# Editing a nanobody against a DUF86 domain-containing protein

Target, a DUF86 domain-containing protein: MERNDRIYVLHAVDAAEKALEISGRIQRKDLDSDEIYGLALIRLLEIIGEAANLVSADFQEKYPAIPWKHMISMRNRLIHGYFDINYDIVWDTVKNDLPPLIKSLKQALK

Starting binder, a 120-residue nanobody (VHH): QVQLVETGGGLVQAGGSLRLSCAASGNISSIFVTGWFRQAPGKQRELVAAIFTGGSAGYADSVKGRFTISRDNTKGSVYLQMNSLKPEDTAVYYCAALTISDSFEVNLYWGRGTQVTVSS

Predicted starting complex, target first:
């Protein structure tokens, strides 16, 4: 049970690191002109939310500084389809929210 | 390294169907997302459909309900079933794959394209 929670946290870290790597290779404008990058970022954000949703309530309570609800809400933005998402929001989420999130998640794995 | 080869293009009457295939070879385990793009003369290249290794897919509004993207997870081949084709669908169709390696190396690979022509 606690071992499964750690696996889900590792999946979230992996997805977040991949999203940062992609964003580091491109510019914001590339999301408008080469939409495959945008779809990849959106899916990685969805994976983060899916992983957070699978983490047990007990584990989430143990690490309340981790923004579990925000992670889960990343997934909810994609309910209406991949092509209708505001790429400014996606870009800002990846560039601003993921670095501190990775740090917090890695701390929980120690 | 990933190589992509498109097949299945051709000439078809409006209302007809075509099935495009994208065969991938090389380090296909690193493919994260595969997309079909198209470019008509004088137009910008546009994303038509994309599929992730987990099987979720997305479509441009102009093709929703008419086109279906699918993936053979064993071989990594990706298909685009195009139904109810319109003259506006005439374009060169390109397969593209975004790879993310275990060391987080990100690369984008393109096929050479296949012509689809829809006559009225």
């Amino acid at each position: 049970m606690e071992r499964n929670d750690r696996i889900y946290v590792l999946h979230a870290v992996d997805a977040a690191e991949k999203a940062l790597e992609i964003s580091g290779r491109i510019q914001r404008k590339d999301l408008d002109s080469d939409e495959i990058y945008g779809l990849a970022l959106i899916r990685l954000l969805e994976i983060i939310g899916e992983a957070a949703n699978l983490v047990s309530a007990d584990f989430q309570e143990k690490y309340p500084a981790i923004p579990w609800k925000h992670m889960i809400s990343m997934r909810n933005r994609l309910i209406h389809g991949y092509f209708d998402i505001n790429y400014d929001i996606v870009w800002d989420t990846v560039k601003n929210d993921l670095p501190p999130l990775i740090k917090s998640l890695k701390q929980a794995l120690k | 390294q990933v190589q992509l080869v498109e097949t299945g293009g051709g000439l078809v009457q409006a209302g007809g169907s075509l099935r495009l295939s994208c065969a991938a070879s090389g380090n296909i385990s690193s493919i994260f997302v595969t997309g079909w793009f198209r470019q008509a003369p004088g137009k910008q290249r546009e994303l038509v459909a994309a599929i992730f290794t987990g099987g979720s897919a997305g479509y441009a509004d102009s093709v929703k309900g008419r086109f279906t993207i699918s993936r053979d997870n064993t071989k990594g081949s990706v298909y685009l079933q195009m139904n109810s084709l319109k003259p506006e669908d005439t374009a060169v169709y390109y397969c593209a794959a975004l790879t993310i390696s275990d060391s987080f190396e990100v690369n984008l690979y393109w096929g050479r394209g296949t012509q689809v022509t829809v006559s009225s």

The site is largely helical. The binder's CDR1 covers target Ile36, Ala40, Arg43, Leu44 and Ile47, while CDR2 lies against target Leu39, Arg43 and Tyr82. CDR3 spans the charged target stretch from Glu17 to Arg25 and reaches Ile36 and Tyr37. Numbering is sequential along each chain and follows no antibody scheme.

All structures and binding changes here come from computational prediction, not measurement.

## p.Gly58Lys

Binder Gly58, in CDR2, only grazes target Tyr82 and Phe83. If lysine is introduced here, predicted binding improves, and the mutant becomes the baseline.

Lys58 forms a salt bridge with target Glu46, while binder Leu47 and Ala60 leave target Phe83 and binder Ser56 loses its hydrogen bond to target Tyr82. A side chain probably reaches surface that glycine cannot.

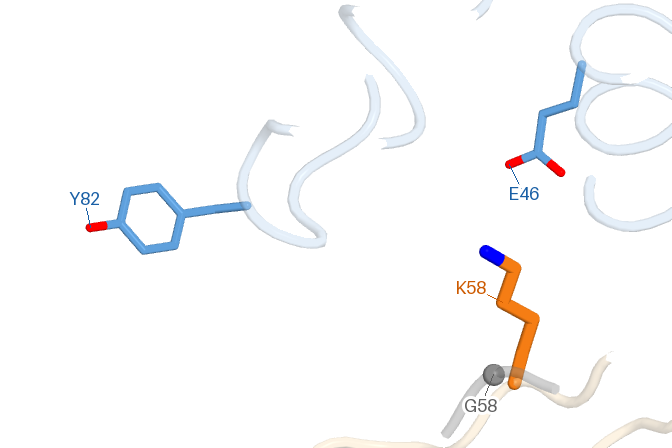
The p.Gly58Lys edit with target Glu46 and Tyr82, showing the old residue in gray, the new in orange and the target in blue. Dashes in these pictures mark polar contacts in a single prediction; only those that persist from model to model count as bonds in the text.

## p.Ser56Val/p.Phe104Tyr

Binder Ser56 brushes target Arg43, and binder Phe104, in CDR3, rests on target Glu17, Lys18 and Glu21. Modelled binding after these edits improves, and both are carried forward.

Val56 packs against target Arg43. Tyr104 keeps the ring's contacts and adds a hydrogen bond to target Asp14, as its hydroxyl allows. Either gain could explain the result.

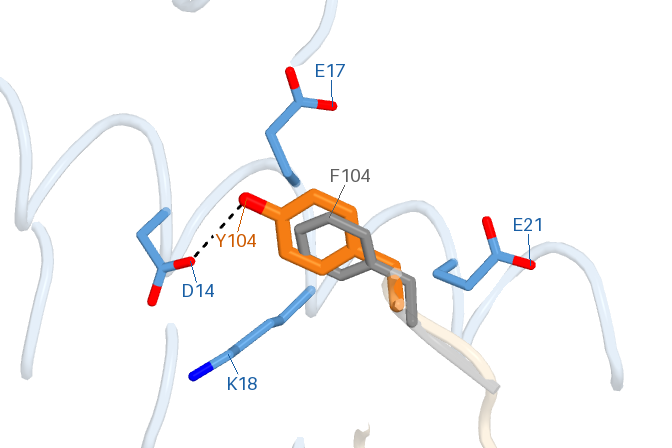
The p.Phe104Tyr edit with target Asp14, Glu17, Lys18 and Glu21.

## p.Phe32Pro/p.Ala97Asn

Binder Phe32, in CDR1, sits among target Ala40, Arg43, Leu44 and Ile47, and binder Ala97 skims target Ile36. Here is how this mutant fares: it is predicted to bind far worse, so the baseline stands.

Pro32 has no lasting contact, and Asn97 still only skims target Ile36. Losing the aromatic packing is the likelier cause, though the edits are not separated. New salt bridges to target Glu35 and Lys18 do not compensate.

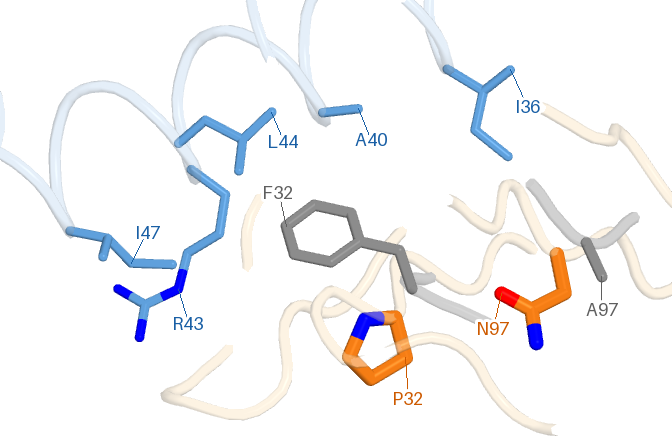
The p.Phe32Pro/p.Ala97Asn edits with target Ile36, Ala40, Arg43, Leu44 and Ile47.

## p.Phe32Ala/p.Phe52Met

Binder Phe32 covers that same patch, and binder Phe52, in CDR2, lies on target Leu39 and Arg43. If both edits are introduced, predicted binding weakens greatly. Neither is kept.

The binder shifts, with Ala32 scarcely reaching target Arg43 and Met52 meeting target Ile42 and Arg43. Binder Tyr104 loses its hydrogen bond to target Asp14. Removing both rings plausibly takes away the bulk that seats the binder.

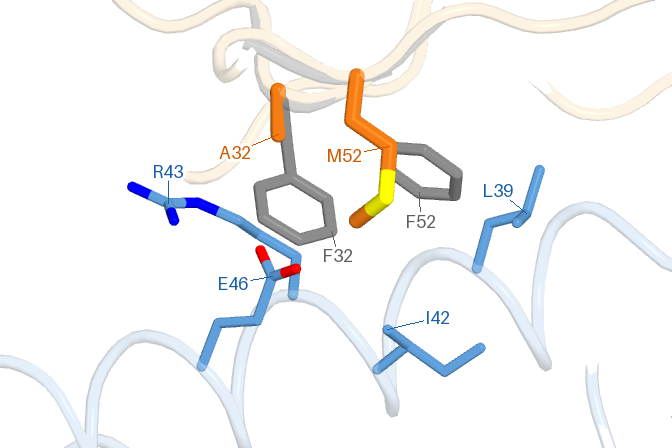
The p.Phe32Ala/p.Phe52Met edits with target Leu39, Ile42, Arg43 and Glu46, the old binder overlaid on the new pose.

## p.Lys58Phe

Binder Lys58 pairs with target Glu46. Computed binding after the change to phenylalanine remains comparable, and the baseline keeps lysine.

Phe58 leans on target Leu39, and binder Phe52 gains contact with target Ala40. Hydrophobic packing seems able to replace the salt bridge, so reach may matter more here than charge.

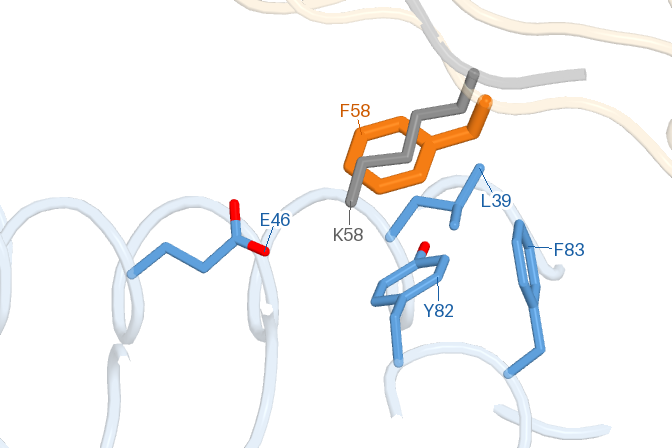
The p.Lys58Phe edit with target Leu39, Glu46, Tyr82 and Phe83.

## p.Phe32Glu

Binder Phe32 touches target Arg43 as well as the nonpolar Ala40, Leu44 and Ile47. The verdict on the glutamate mutant: it is expected to bind far worse, and it is dropped.

Glu32 forms a salt bridge with target Arg43 but loses the rest of the patch. The binder moves, giving up packing on target Ile36 and Tyr37. A charge pair appears a poor substitute for covering this hydrophobic surface.

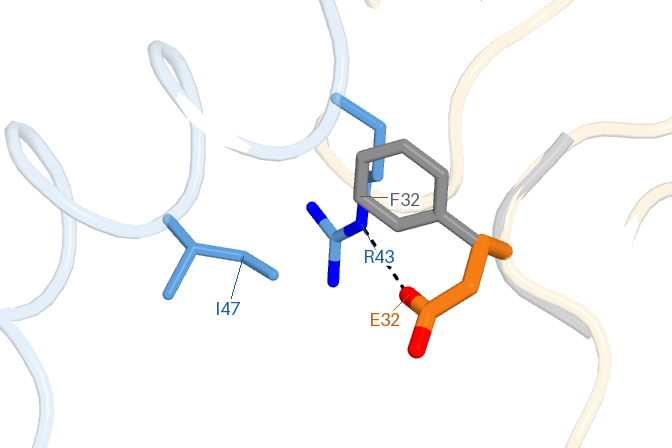
The p.Phe32Glu edit with target Arg43 and Ile47, the old binder overlaid on the new pose.

## p.Asp102Ser

Binder Asp102, in CDR3, has no persistent contact with the target. If serine replaces it, predicted binding stays about the same, and the baseline is unchanged.

Ser102 finds no partner either, which probably explains why removing the charge matters little.

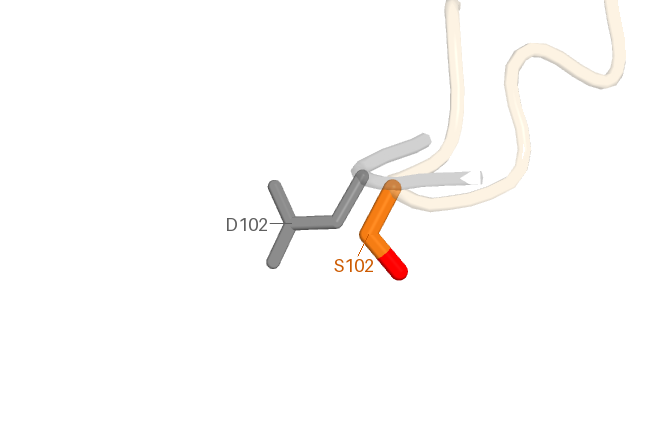
The p.Asp102Ser edit, with no target residue near enough to draw.

## p.Phe32Trp/p.Tyr104Phe

Binder Phe32 occupies the patch around target Leu44. Binder Tyr104 hydrogen-bonds to target Asp14 and lies over Glu17, Lys18 and Glu21. Modelled binding after these edits deteriorates sharply, and both are discarded.

Trp32 keeps target Leu44 and Ile47 but trades Ala40 and Arg43 for Lys18. Phe104 keeps its packing without the hydrogen bond. The larger indole may fit poorly, although the lost bond could also contribute.

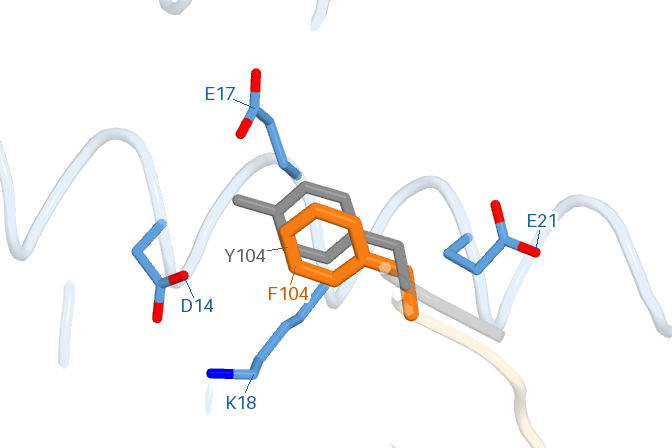
The p.Tyr104Phe edit with target Asp14, Glu17, Lys18 and Glu21.

## p.Asp102Ser/p.Ser103Gly

Neither binder Asp102 nor Ser103 holds a steady contact with the target. As for this mutant, it is predicted to bind about as well as the baseline, which stays in place.

The new residues also stay clear of the target, suggesting a tolerant stretch of CDR3. Binder Lys58 comes near the like charge of target Arg75 at no evident cost.

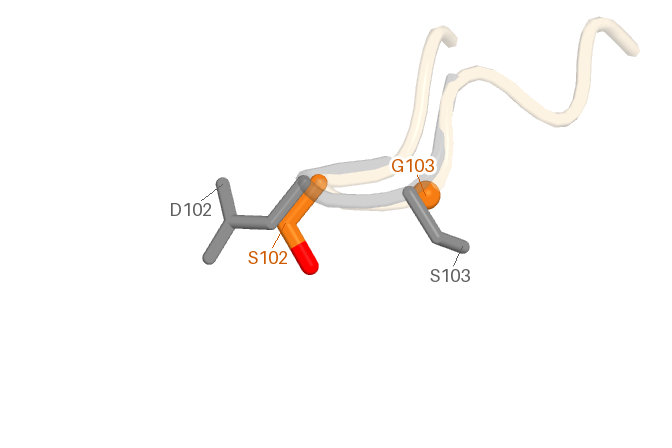
The p.Asp102Ser/p.Ser103Gly edits, with no target residue near enough to draw.

## p.Val56Gln/p.Ile100Arg

Binder Val56 rests on target Arg43, and binder Ile100, in CDR3, on target Lys18 and Ile22. If these edits are introduced, computed binding weakens greatly. Neither is adopted.

The mutant cannot be placed reliably, so its contacts are unknown. Arginine near target Lys18 could be repelled, and both edits replace hydrophobic side chains with polar ones, but these explanations are conjecture.

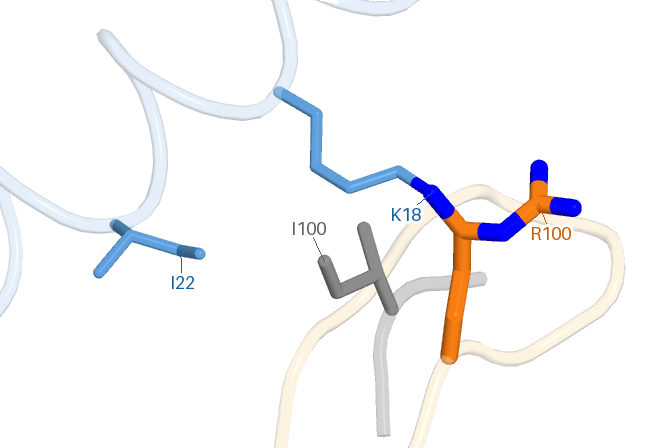
The p.Ile100Arg edit with target Lys18 and Ile22.

## p.Tyr104Ile/p.Val106Arg

Binder Tyr104 engages target Asp14, Glu17, Lys18 and Glu21. Binder Val106 sits against target Glu21, Ile22 and Arg25, with a backbone hydrogen bond to Arg25. Predicted binding after these edits remains comparable, and the baseline is retained.

Ile104 only brushes target Arg25, and Arg106 has no stable contact. Binder Ser101 gains backbone hydrogen bonds to target Glu21 and Arg25, so the loop may compensate by gripping differently.

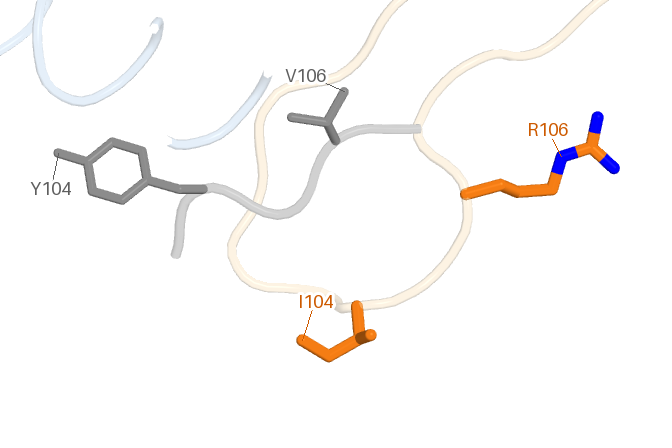
The p.Tyr104Ile/p.Val106Arg edits, the old binder overlaid on the new pose, with no target residue near enough to draw.

## p.Leu98Ile

Binder Leu98, in CDR3, nestles against target Ile36 and Tyr37. Here is where the isoleucine mutant lands: its modelled binding is about the same, and leucine stays.

Ile98 touches the same residues, suggesting that a hydrophobic side chain of this size serves with either branching pattern.

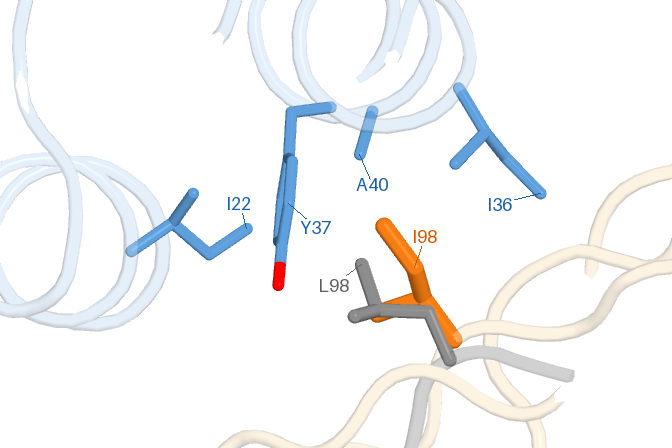
The p.Leu98Ile edit with target Ile22, Ile36, Tyr37 and Ala40.

## p.Thr53Glu/p.Ala57Ile

Binder Thr53 and Ala57, both in CDR2, make no consistent contact with the target. If these edits are introduced, predicted binding improves, and the mutant becomes the baseline.

Glu53 just reaches target Lys18, Ile57 remains without a partner, and binder Lys58 gains packing on target Leu39. Charge attraction or a better-seated loop may help, but the contacts do not clearly explain the gain or single out an edit.

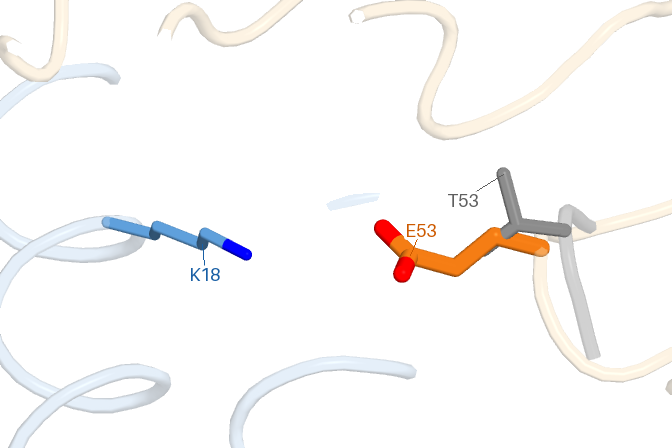
The p.Thr53Glu edit with target Lys18.

## p.Phe32Val

Binder Phe32 still covers target Ala40, Arg43, Leu44 and Ile47. Computed binding after the change to valine deteriorates severely, so phenylalanine stays.

Val32 retains only target Arg43. The binder repositions, losing packing elsewhere on target Ile36, Leu39 and Arg43. Valine is hydrophobic but probably too short to span the patch.

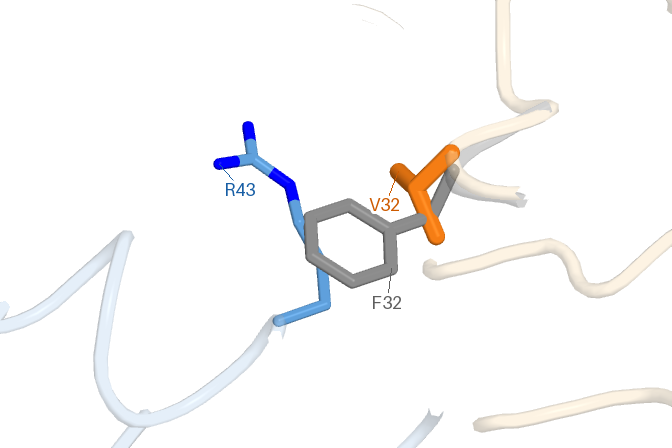
The p.Phe32Val edit with target Arg43, the old binder overlaid on the new pose.

## p.Ile100Ser

Binder Ile100 presses on target Lys18 and Ile22. The upshot for the serine mutant: it is predicted to bind far worse and is set aside.

Ser100 merely grazes target Lys18, Glu21 and Ile22. Binder Phe32 loses target Arg43 and Ile47, and binder Tyr104 loses target Asp14. A new salt bridge from binder Glu53 to target Lys18 does not make up for this. Isoleucine's bulk likely supports the surrounding interface as well as its own contacts.

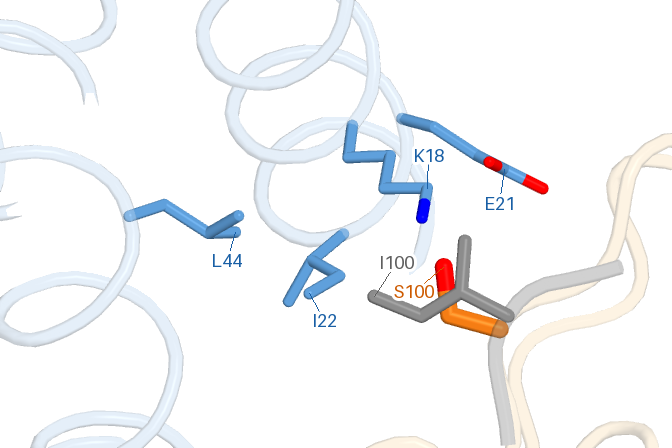
The p.Ile100Ser edit with target Lys18, Glu21, Ile22 and Leu44.

## p.Leu98Phe/p.Ile100Leu

Binder Leu98 contacts target Ile36 and Tyr37, and binder Ile100 contacts target Lys18 and Ile22. If both are replaced, binding is expected to weaken greatly. The baseline stands.

No dependable pose emerges from which to read contacts. Both new residues are hydrophobic, so shape is the likely problem, whether from the larger ring or the altered branching.

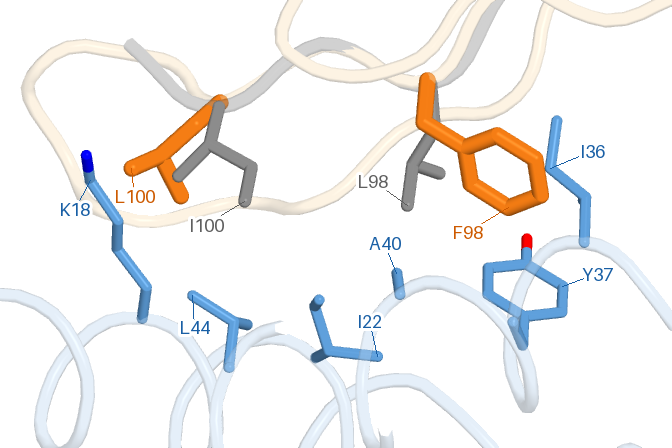
The p.Leu98Phe/p.Ile100Leu mutant overlaid on the earlier pose, with target Lys18, Ile22, Ile36, Tyr37, Ala40 and Leu44.

## p.Phe32Tyr

This edit adds a hydroxyl to binder Phe32, whose ring meets target Ala40, Arg43, Leu44 and Ile47. Modelled binding after the edit deteriorates sharply, and it is not kept.

Tyr32 holds only target Arg43, which binder Val56 no longer packs against. The nonpolar patch may offer neither room nor a partner for the hydroxyl.

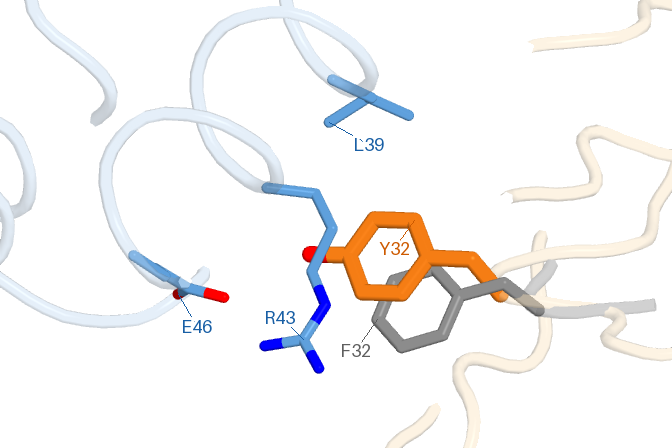
The p.Phe32Tyr edit with target Leu39, Arg43 and Glu46, the old binder overlaid on the new pose.

## The final design and what the target wants

The best design carries p.Thr53Glu/p.Ser56Val/p.Ala57Ile/p.Gly58Lys/p.Phe104Tyr. It is predicted to bind far better than the starting nanobody, with a confidently modelled interface.

Final binder: QVQLVETGGGLVQAGGSLRLSCAASGNISSIFVTGWFRQAPGKQRELVAAIFEGGVIKYADSVKGRFTISRDNTKGSVYLQMNSLKPEDTAVYYCAALTISDSYEVNLYWGRGTQVTVSS

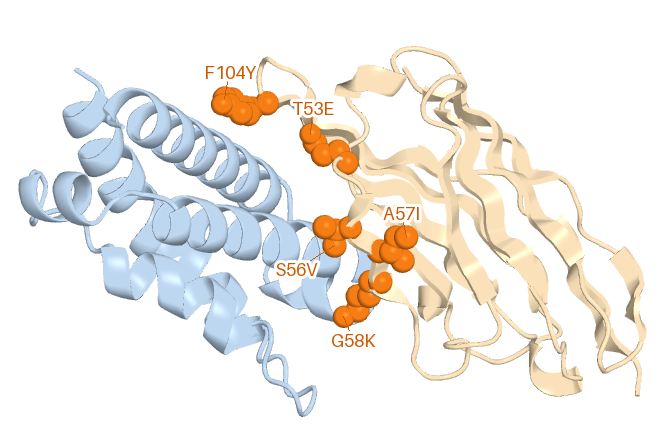
The final complex, with the target pale blue, the binder pale orange and side chains that differ from the start as orange spheres.

The predictions favor closely fitted hydrophobic side chains, above all binder Phe32 on target Ala40, Arg43, Leu44 and Ile47, and binder Ile100 on target Lys18 and Ile22. Binder Val33, Phe37, Leu108 and either leucine or isoleucine at 98 cover the surface around target Ile36 and Tyr37, while binder Phe52 covers target Leu39 and Arg43.

Around this core, they favor a large side chain at binder position 58. Lysine and phenylalanine perform alike, and the final Lys58 packs on target Leu39. The binder pairs Val56 with Tyr104, and Glu53 with Ile57, also help, though only tested as pairs. Binder positions 102 and 103 tolerate small residues, and the contacts at 104 and 106 appear replaceable.

The predictions argue against replacing binder Phe32, since every mutant that does so fares far worse, even with another aromatic ring. The same holds for every mutant that changes binder Ile100. Avoid trading packing at either position for polar contacts, as new salt bridges never restore the predicted binding.